# An antibody on the helical face of a Mor family protein

The surface this antibody Fv covers is mostly helical, with hydrophobic and aromatic side chains lying among arginines and lysines. It belongs to a Mor transcription activator family protein from Treponema.

Target sequence: MNLLQDMVRDVVDRGVDYDDALCALRHFARYYGGQHIYIPVHADTDLAEQIRGILTDAVGGAVADRILDVIATLYGGVQHYIPLETRAFKKQIALEVHSAYDGTQECMRDLCRKYNCSLTQIYRLWHAGEAQAKKAKAAASQRAFDF

Starting antibody: VH: EVQLVESGGGLVQPGGSLRLSCAASGFKYYYPRSNWVRQAPGKGLEWVGEILDKADGYTTHYAESVKGRFTISRDDSKNSLYLQMNSLKTEDTAVYYCAREVYEIDSGGRIIYEGEPWGQGTTVTVSS VL: DIVMTQTPLSLSVTPGQPASISCKSSQSLLNSFGFIELNWVLQKPGQSPQRLIYEADKRESGVPDRFSGSGSGTDFTLKISRVEAEDVGVYYCMQSLSNSTFGQGTKLEIK

Predicted complex (target, then binder):
């Protein structure tokens, strides 16, 4: 369990679309990952405006305001270590790589550029995504078998 | 199965040069990261350097002990890895191995094999 | 450079008994994606080295399941649950995070 995944859950529980929450908090992690930051309690501070701007770049102003309000309410008033996007969302990135990879060198170059990582890392992510996809299939089959 | 075969070792005087080659036995494989590793007589393994794939811009990195004297290159059309060794010293005397990360990808784009084969080594002796 | 320190440097084991080799790195081997850049390499007498374990705990294809790796951060262990005569050789840990470096090696012998 990590801070950013907890934030995604909390934001979604309060009515934000999952894909929007994921997109916004991955972008937030891309900007602040690896840093300790203070989460503001009030939306009218310079820091709150900076965070709002970063979230708005990912999902638009209305959704960004809703996400910031939830984060300020639940995580505000203290300093938090923000994990790297690549660590906090490794499972999502691995599934994305597995889904997008078509075996061509052009796709590999695109994936390396998109995730700013080496070819070796892309292959590792592919394997991790395959393992997650197999787990998801096994879970679905077990539920079907139980009925 | 990928086989790696090193060649080009021999006897050379200090200050001399040698070029080592590592031929890989298959064009259906991808080699994202390729390494040279050496072992001096009676000693442990020492990493010499690496070269990455075309997707990573063929970036190279070297151990401090060889930086500026050794150059790693690769020729994908010949499926080969090279080590150019210049300004050789007696402490460069070793068996030199190539070791390459290997992936096989099927026609549907699925990774069906991964590994890190090592060659049998080629001996470089630097002595006056 | 990341320094890799192995203990013990020599190990003599009765066949069928377990063996354990420790490796300590001078800094964390966790990369930016959370993969652990720690490998175990075996060199059998008169043979080329071969990778046994990658990502700290993943066995290379064809490596028997009596070999297991563990650890995170800076402290890593290779275990052999039941040593066999074919396991003799020198075991190296190796980091692949930054300009790869090897440990000193652990020579495993049968007594």
């Amino acid at each position: 369990m990590n801070l950013l995944q907890d934030m995604v859950r909390d934001v979604v529980d309060r009515g934000v679309d999952y894909d929007d929450a994921l997109c916004a908090l991955r972008h937030f992690a891309r900007y602040y990952g690896g840093q300790h930051i203070y989460i503001p309690v009030h939306a009218d501070t310079d820091l709150a405006e900076q965070i709002r701007g970063i979230l708005t770049d990912a999902v638009g102003g209305a959704v960004a305001d809703r996400i910031l309000d939830v984060i300020a309410t639940l995580y505000g008033g203290v300093q938090h270590y923000i994990p790297l996007e690549t660590r906090a969302f490794k499972k999502q990135i691995a599934l994305e790589v597995h889904s997008a990879y078509d075996g061509t060198q052009e796709c590999m170059r695109d994936l390396c550029r998109k995730y700013n990582c080496s070819l070796t890392q892309i292959y590792r992510l592919w394997h991790a995504g395959e393992a997650q996809a197999k787990k998801a299939k096994a879970a679905a089959s077990q539920r079907a078998f139980d009925f | 199965e990928v086989q790696l075969v090193e060649s080009g070792g021999g006897l050379v005087q200090p200050g001399g040069s040698l070029r080592l080659s590592c031929a890989a036995s298959g064009f259906k494989y991808y080699y994202p990261r390729s390494n040279w590793v050496r072992q001096a007589p009676g000693k442990g393994l020492e990493w010499v350097g690496e070269i990455l794939d075309k997707a990573d811009g063929y970036t190279t990195h070297y151990a401090e002990s060889v930086k500026g004297r050794f150059t790693i290159s690769r020729d994908d059309s010949k499926n080969s890895l090279y080590l150019q060794m210049n300004s050789l010293k007696t402490e460069d005397t070793a068996v030199y191995y190539c070791a390459r990360e290997v992936y096989e990808i099927d026609s549907g784009g699925r990774i069906i094999y991964e590994g890190e084969p090592w060659g049998q080594g080629t001996t470089v002796t630097v002595s006056s | 450079d990341i320094v890799m320190t192995q203990t013990p440097l020599s190990l003599s084991v009765t066949p069928g008994q377990p063996a354990s080799i420790s490796c300590k790195s001078s800094q964390s081997l966790l990369n930016s994606f959370g993969f652990i850049e720690l490998n175990w390499v075996l060199q059998k007498p008169g043979q080329s080295p071969q990778r046994l374990i990658y990502e700290a705990d993943k066995r290379e294809s064809g490596v028997p399941d009596r070999f297991s790796g563990s650890g995170s951060g800076t402290d890593f262990t290779l275990k052999i649950s039941r040593v066999e005569a074919e396991d003799v050789g020198v075991y190296y840990c190796m980091q692949s995070l930054s300009n790869s470096t090897f440990g000193q090696g652990t020579k495993l012998e049968i007594k």

Antibody residues are marked HC (heavy chain) or LC (light chain) and numbered sequentially along each chain. Unmarked residues are the target's. Each candidate is compared with the baseline, the best design so far. All structures and binding effects here are computed, and none has been tested experimentally.

## LC CDR1 and the surface from T86 to L125

What does G to E at LC position 34 do? The candidate comes out behind in the prediction and is dropped. The glycine only grazes R87 and K90, while the glutamate rests against R87. LC F33 gains a backbone hydrogen bond to K90, but LC L30 loses its packing with R87. An acid looks well suited to these basic neighbors, and the contacts don't clearly explain the setback.

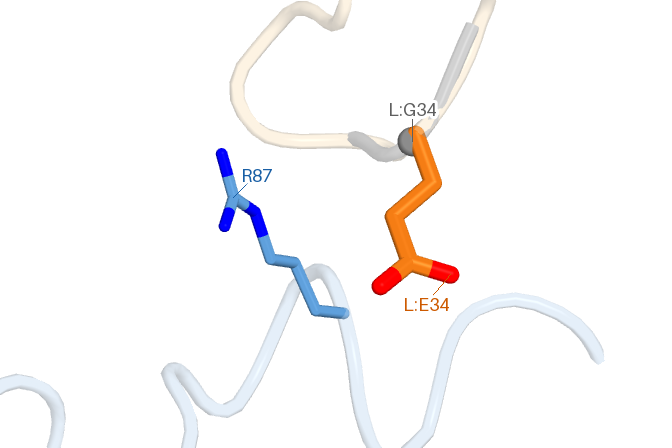
G to E at LC position 34 beside R87, with the old side chain gray, the new one orange and target residues blue. In every panel, a dashed line is a polar contact in that particular model; the discussion ignores those that don't recur across predictions.

How about G to H at HC position 109 with F to I at LC position 35? This pair falls far behind in the prediction, with no reliable placement on the target. In the baseline, HC G109 skims Y101, D102 and G103, and LC F35 lies against K90, R124 and L125. Losing the ring may remove useful packing, or histidine may crowd the HC loop. Neither edit is kept.

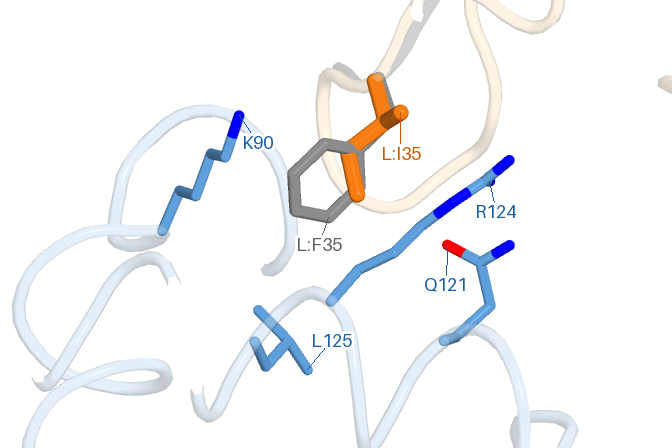
F to I at LC position 35, overlaid on the earlier pose, with K90, Q121, R124 and L125.

What follows from D to T at HC position 106 and E to D at LC position 37? The candidate comes out ahead in the prediction, and both edits enter the baseline. HC position 106 makes no lasting contact either way. The shorter LC acid keeps the salt bridge to R124 but gives up a hydrogen bond to Q121.

Elsewhere, HC I111 gains a backbone hydrogen bond to H127, while HC E114 lets go of H127 and HC I105 leaves Y123. These changes don't readily explain the gain, and neither edit can take the credit alone.

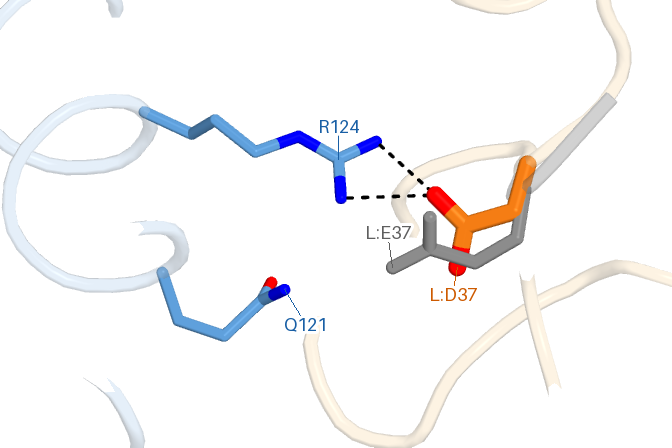
E to D at LC position 37, with Q121 and R124.

Where do F to S at LC position 33 and I to E at LC position 36 lead? The prediction puts them far behind, and both are discarded. The baseline's LC F33 nestles against T86, C117, Q121 and L125, whereas LC I36 hardly reaches R124. The new complex can't be modeled with confidence. A small, polar serine probably can't replace the ring's packing, though the added charge may also matter.

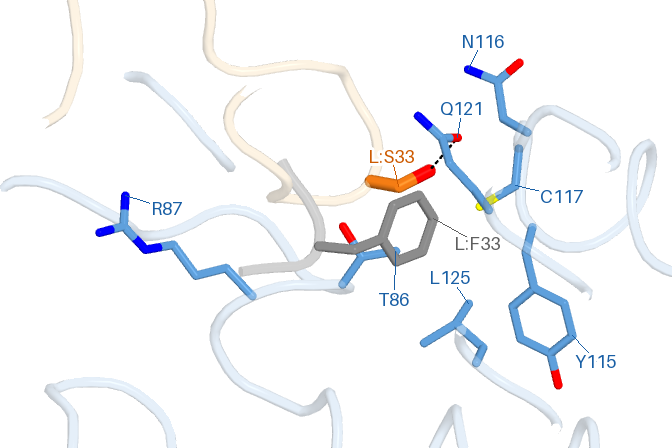
F to S at LC position 33, with target residues including T86, C117, Q121 and L125.

And I to T at LC position 36 alone? It comes out level in the prediction, so the baseline stands. Both side chains only brush R124, and LC G34 adds a backbone hydrogen bond to K90. The position seems to accept a small polar residue, which doesn't tell us whether it accepts glutamate.

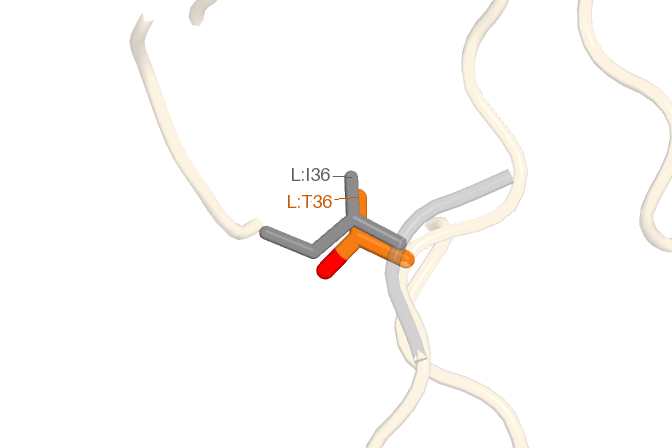
I to T at LC position 36, with no target residue close enough to draw.

## HC CDR3 and the tip of LC CDR1

What happens with R to K at HC position 110? The prediction is about even, and arginine stays. Either residue lies against W126 and forms a salt bridge with E130, close to the like charge of K134. A long, positive side chain appears to serve in either form.

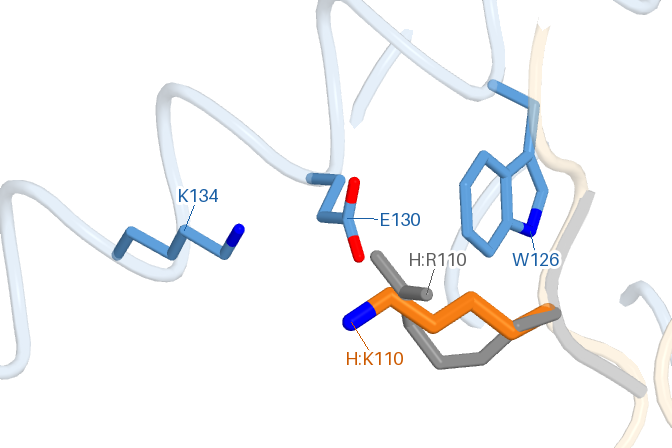
R to K at HC position 110, with W126, E130 and K134.

How do N to D at LC position 31 and G to Y at LC position 34 fare? They tie with the baseline in the prediction and aren't adopted. Aspartate preserves the hydrogen bond to Q121 and adds a backbone one to R87. Tyrosine leans on R87, which glycine only grazes, while LC L30 loses its packing there. LC S32 gains a hydrogen bond to Q121, and LC F33 gains a backbone hydrogen bond to K90 and contact with I93. Extra contacts need not improve predicted binding.

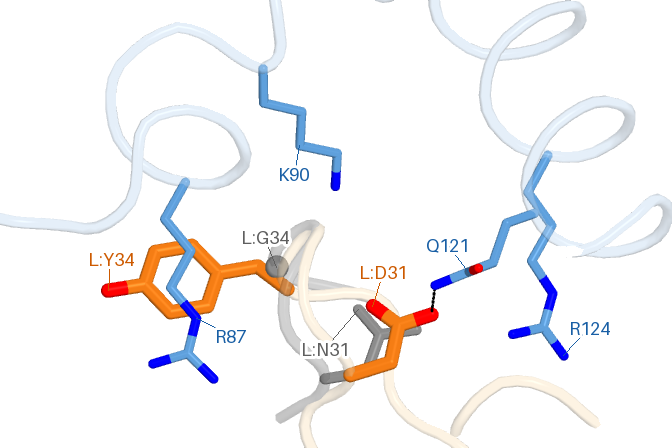
N to D at LC position 31 and G to Y at LC position 34, with R87, K90, Q121 and R124.

What about I to P at HC position 105 with S to I at LC position 32? The candidate is neither ahead nor behind in the prediction, leaving the baseline unchanged. Proline retains little of the old packing with Y101. The LC isoleucine keeps the backbone hydrogen bond to T86, reaches L84 and pairs its backbone with that of R87. HC Y30 gains a hydrogen bond to Q105, and HC I111 trades packing with H127 for M108. Gains and losses may cancel.

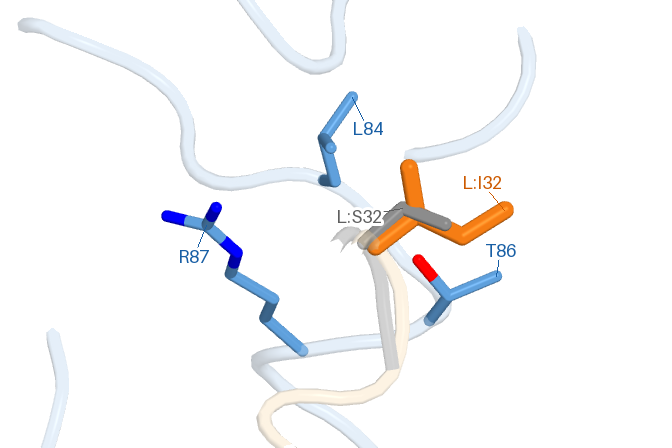
S to I at LC position 32, with L84, T86 and R87.

What comes of I to P at HC position 111? It draws level in the prediction and is set aside. Isoleucine touches Y101, Y123, W126 and H127. Proline packs with only Y123 and W126, but retains the backbone hydrogen bond to H127. Other residues may compensate: HC I105 meets Y123, HC A55 meets R109, and HC G109 makes a backbone hydrogen bond to Y101.

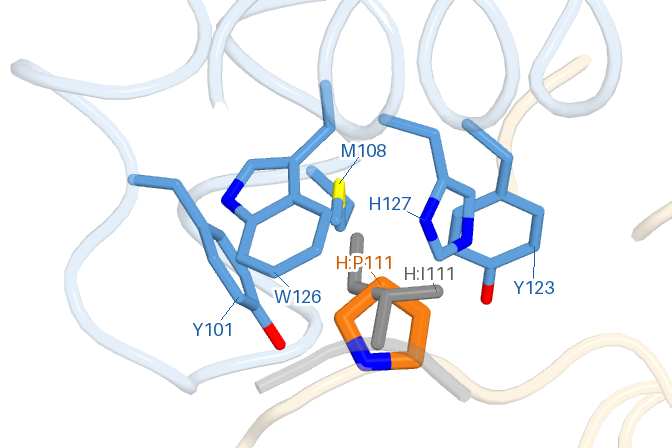
I to P at HC position 111, with Y101, M108, Y123, W126 and H127.

## HC CDR2 and LC CDR1 around C117 and L119

How does the design respond to D to V at HC position 56 and D to W at LC position 37? It lands far behind in the prediction, without a dependable bound structure, so both aspartates stay. HC D56 sits against S118 and L119 and hydrogen bonds to the L119 backbone, while LC D37 pairs with R124. The new side chains can't reproduce those polar interactions, and tryptophan adds considerable bulk. Either edit, or both, could be responsible.

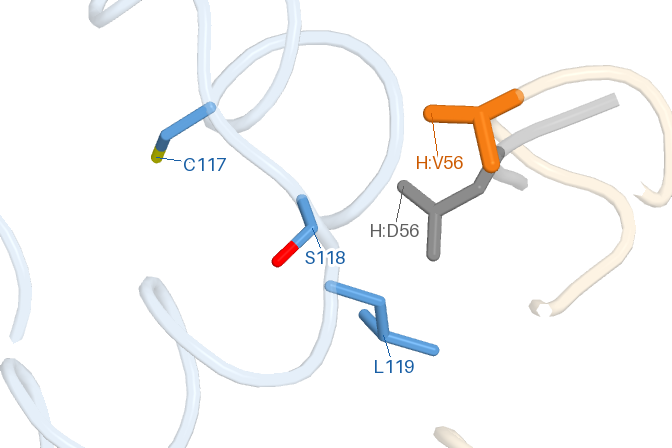
D to V at HC position 56, overlaid on the earlier pose, with C117, S118 and L119.

What does F to L at LC position 33 bring? Leucine comes out behind in the prediction and is not kept. It touches the same T86, C117, Q121 and L125, while LC G34 gains a backbone hydrogen bond to K90 and HC I111 loses packing with H127. The list of neighbors doesn't explain the difference, but a broad, flat ring may fill the site more fully.

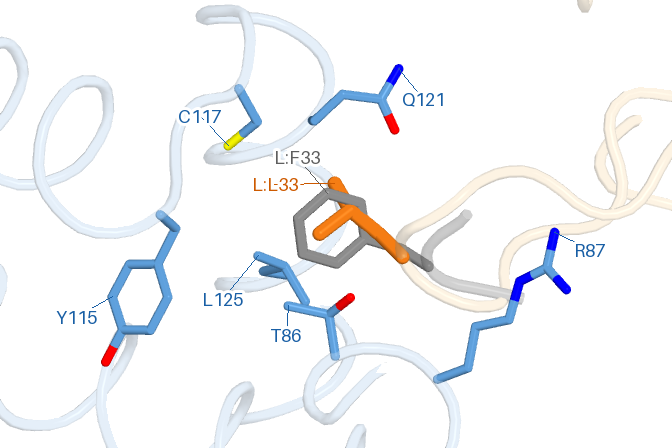
F to L at LC position 33, with target residues including T86, C117, Q121 and L125.

And F to V at LC position 33? This candidate also trails in the prediction, so phenylalanine remains. Valine reaches T86, C117 and Q121 but misses L125, and the same shifts occur at LC G34 and HC I111. Together with leucine, it suggests that size and shape matter here beyond being hydrophobic.

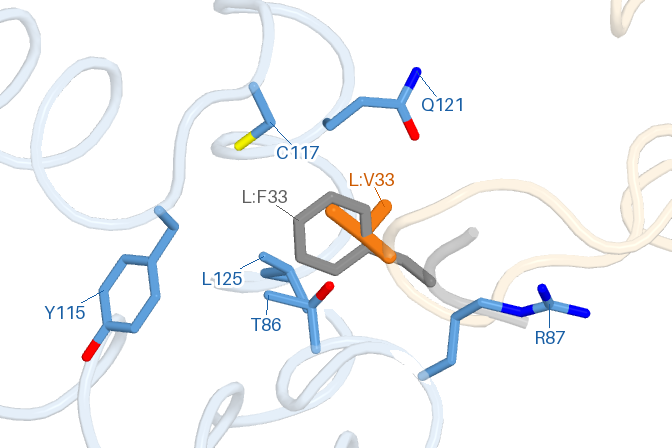
F to V at LC position 33, with target residues including T86, C117, Q121 and L125.

Where does A to I at HC position 55 leave the design? It comes out ahead in the prediction and becomes the baseline. Alanine contacts L119, whereas isoleucine settles against M108, R109 and C112. Methionine, cysteine and the aliphatic stem of arginine offer a largely nonpolar surface, which the larger side chain plausibly covers better. HC Y103 also picks up H127, and LC G34 forms a backbone hydrogen bond to K90.

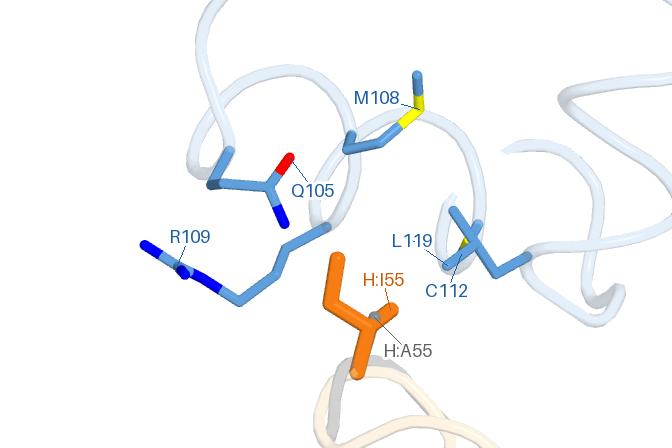
A to I at HC position 55, with Q105, M108, R109, C112 and L119.

## Both CDR1 loops and the edge of HC CDR3

What is the effect of Y to I at HC position 30 with S to I at LC position 32? The pair runs even with the baseline in the prediction and is left out. The HC isoleucine gives up tyrosine's packing with Q105 and merely skims L119 and Y123, while HC I105 regains Y123. The LC isoleucine again reaches L84 and holds the backbone hydrogen bond to T86. It is never tried alone, so its own effect is unknown.

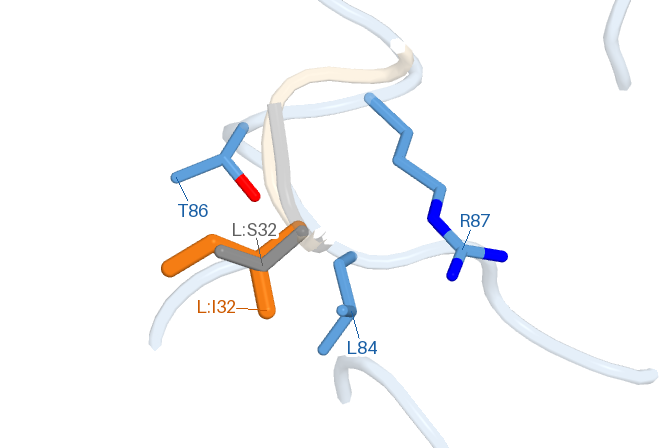
S to I at LC position 32, beside L84, T86 and R87.

How does E to S at HC position 104 turn out? The prediction shows essentially no change, and glutamate stays. Neither side chain contacts the target consistently, which may be why removing the charge matters so little.

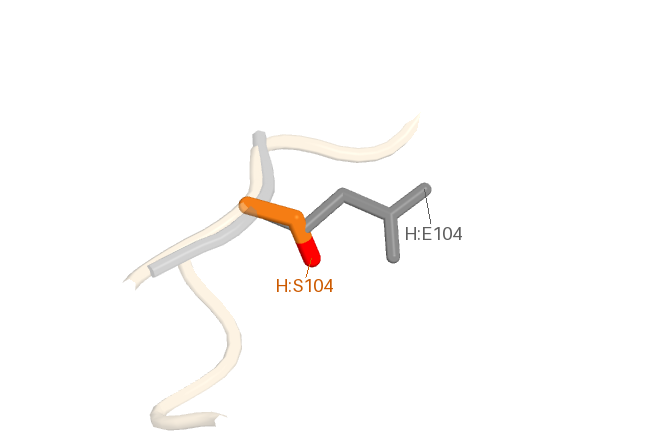
E to S at HC position 104, with no target residue near enough to draw.

## The whole interface

The best design carries A to I at HC position 55, D to T at HC position 106 and E to D at LC position 37. It comes out far ahead of the start in the prediction, with a confidently modeled interface.

Final antibody: VH: EVQLVESGGGLVQPGGSLRLSCAASGFKYYYPRSNWVRQAPGKGLEWVGEILDKIDGYTTHYAESVKGRFTISRDDSKNSLYLQMNSLKTEDTAVYYCAREVYEITSGGRIIYEGEPWGQGTTVTVSS VL: DIVMTQTPLSLSVTPGQPASISCKSSQSLLNSFGFIDLNWVLQKPGQSPQRLIYEADKRESGVPDRFSGSGSGTDFTLKISRVEAEDVGVYYCMQSLSNSTFGQGTKLEIK

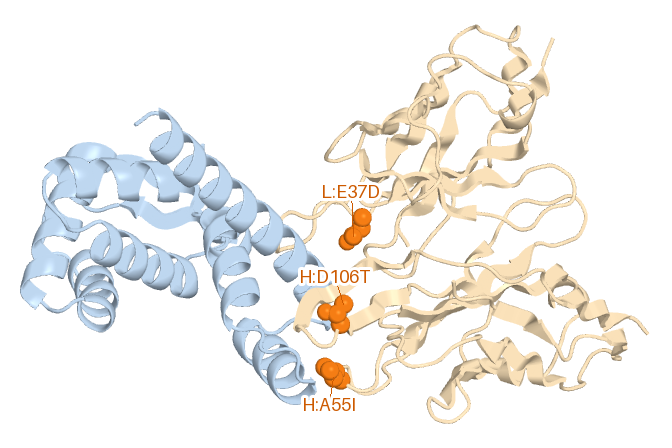
The final complex, with the target pale blue, the antibody pale orange and side chains that differ from the start as orange spheres.

On the LC side, the predictions favor phenylalanine at LC position 33, against T86, C117, Q121 and L125. The best design also surrounds R124 with the ring of LC F35 and the acids LC D37 and LC E55.

On the HC side, they favor a larger hydrophobic residue, isoleucine, at HC position 55 to cover M108, R109 and C112. Next to it, HC D56 holds the L119 backbone. Either arginine or lysine suits HC position 110 opposite E130, and either isoleucine or proline suits HC position 111 against Y123 and W126.

The predictions argue against shrinking LC F33 or placing glutamate at LC position 34. They also suggest caution about removing the LC F35 ring, enlarging HC G109, putting a charge at LC position 36, or replacing HC D56 and LC D37 with hydrophobic residues, though that evidence comes only from paired edits.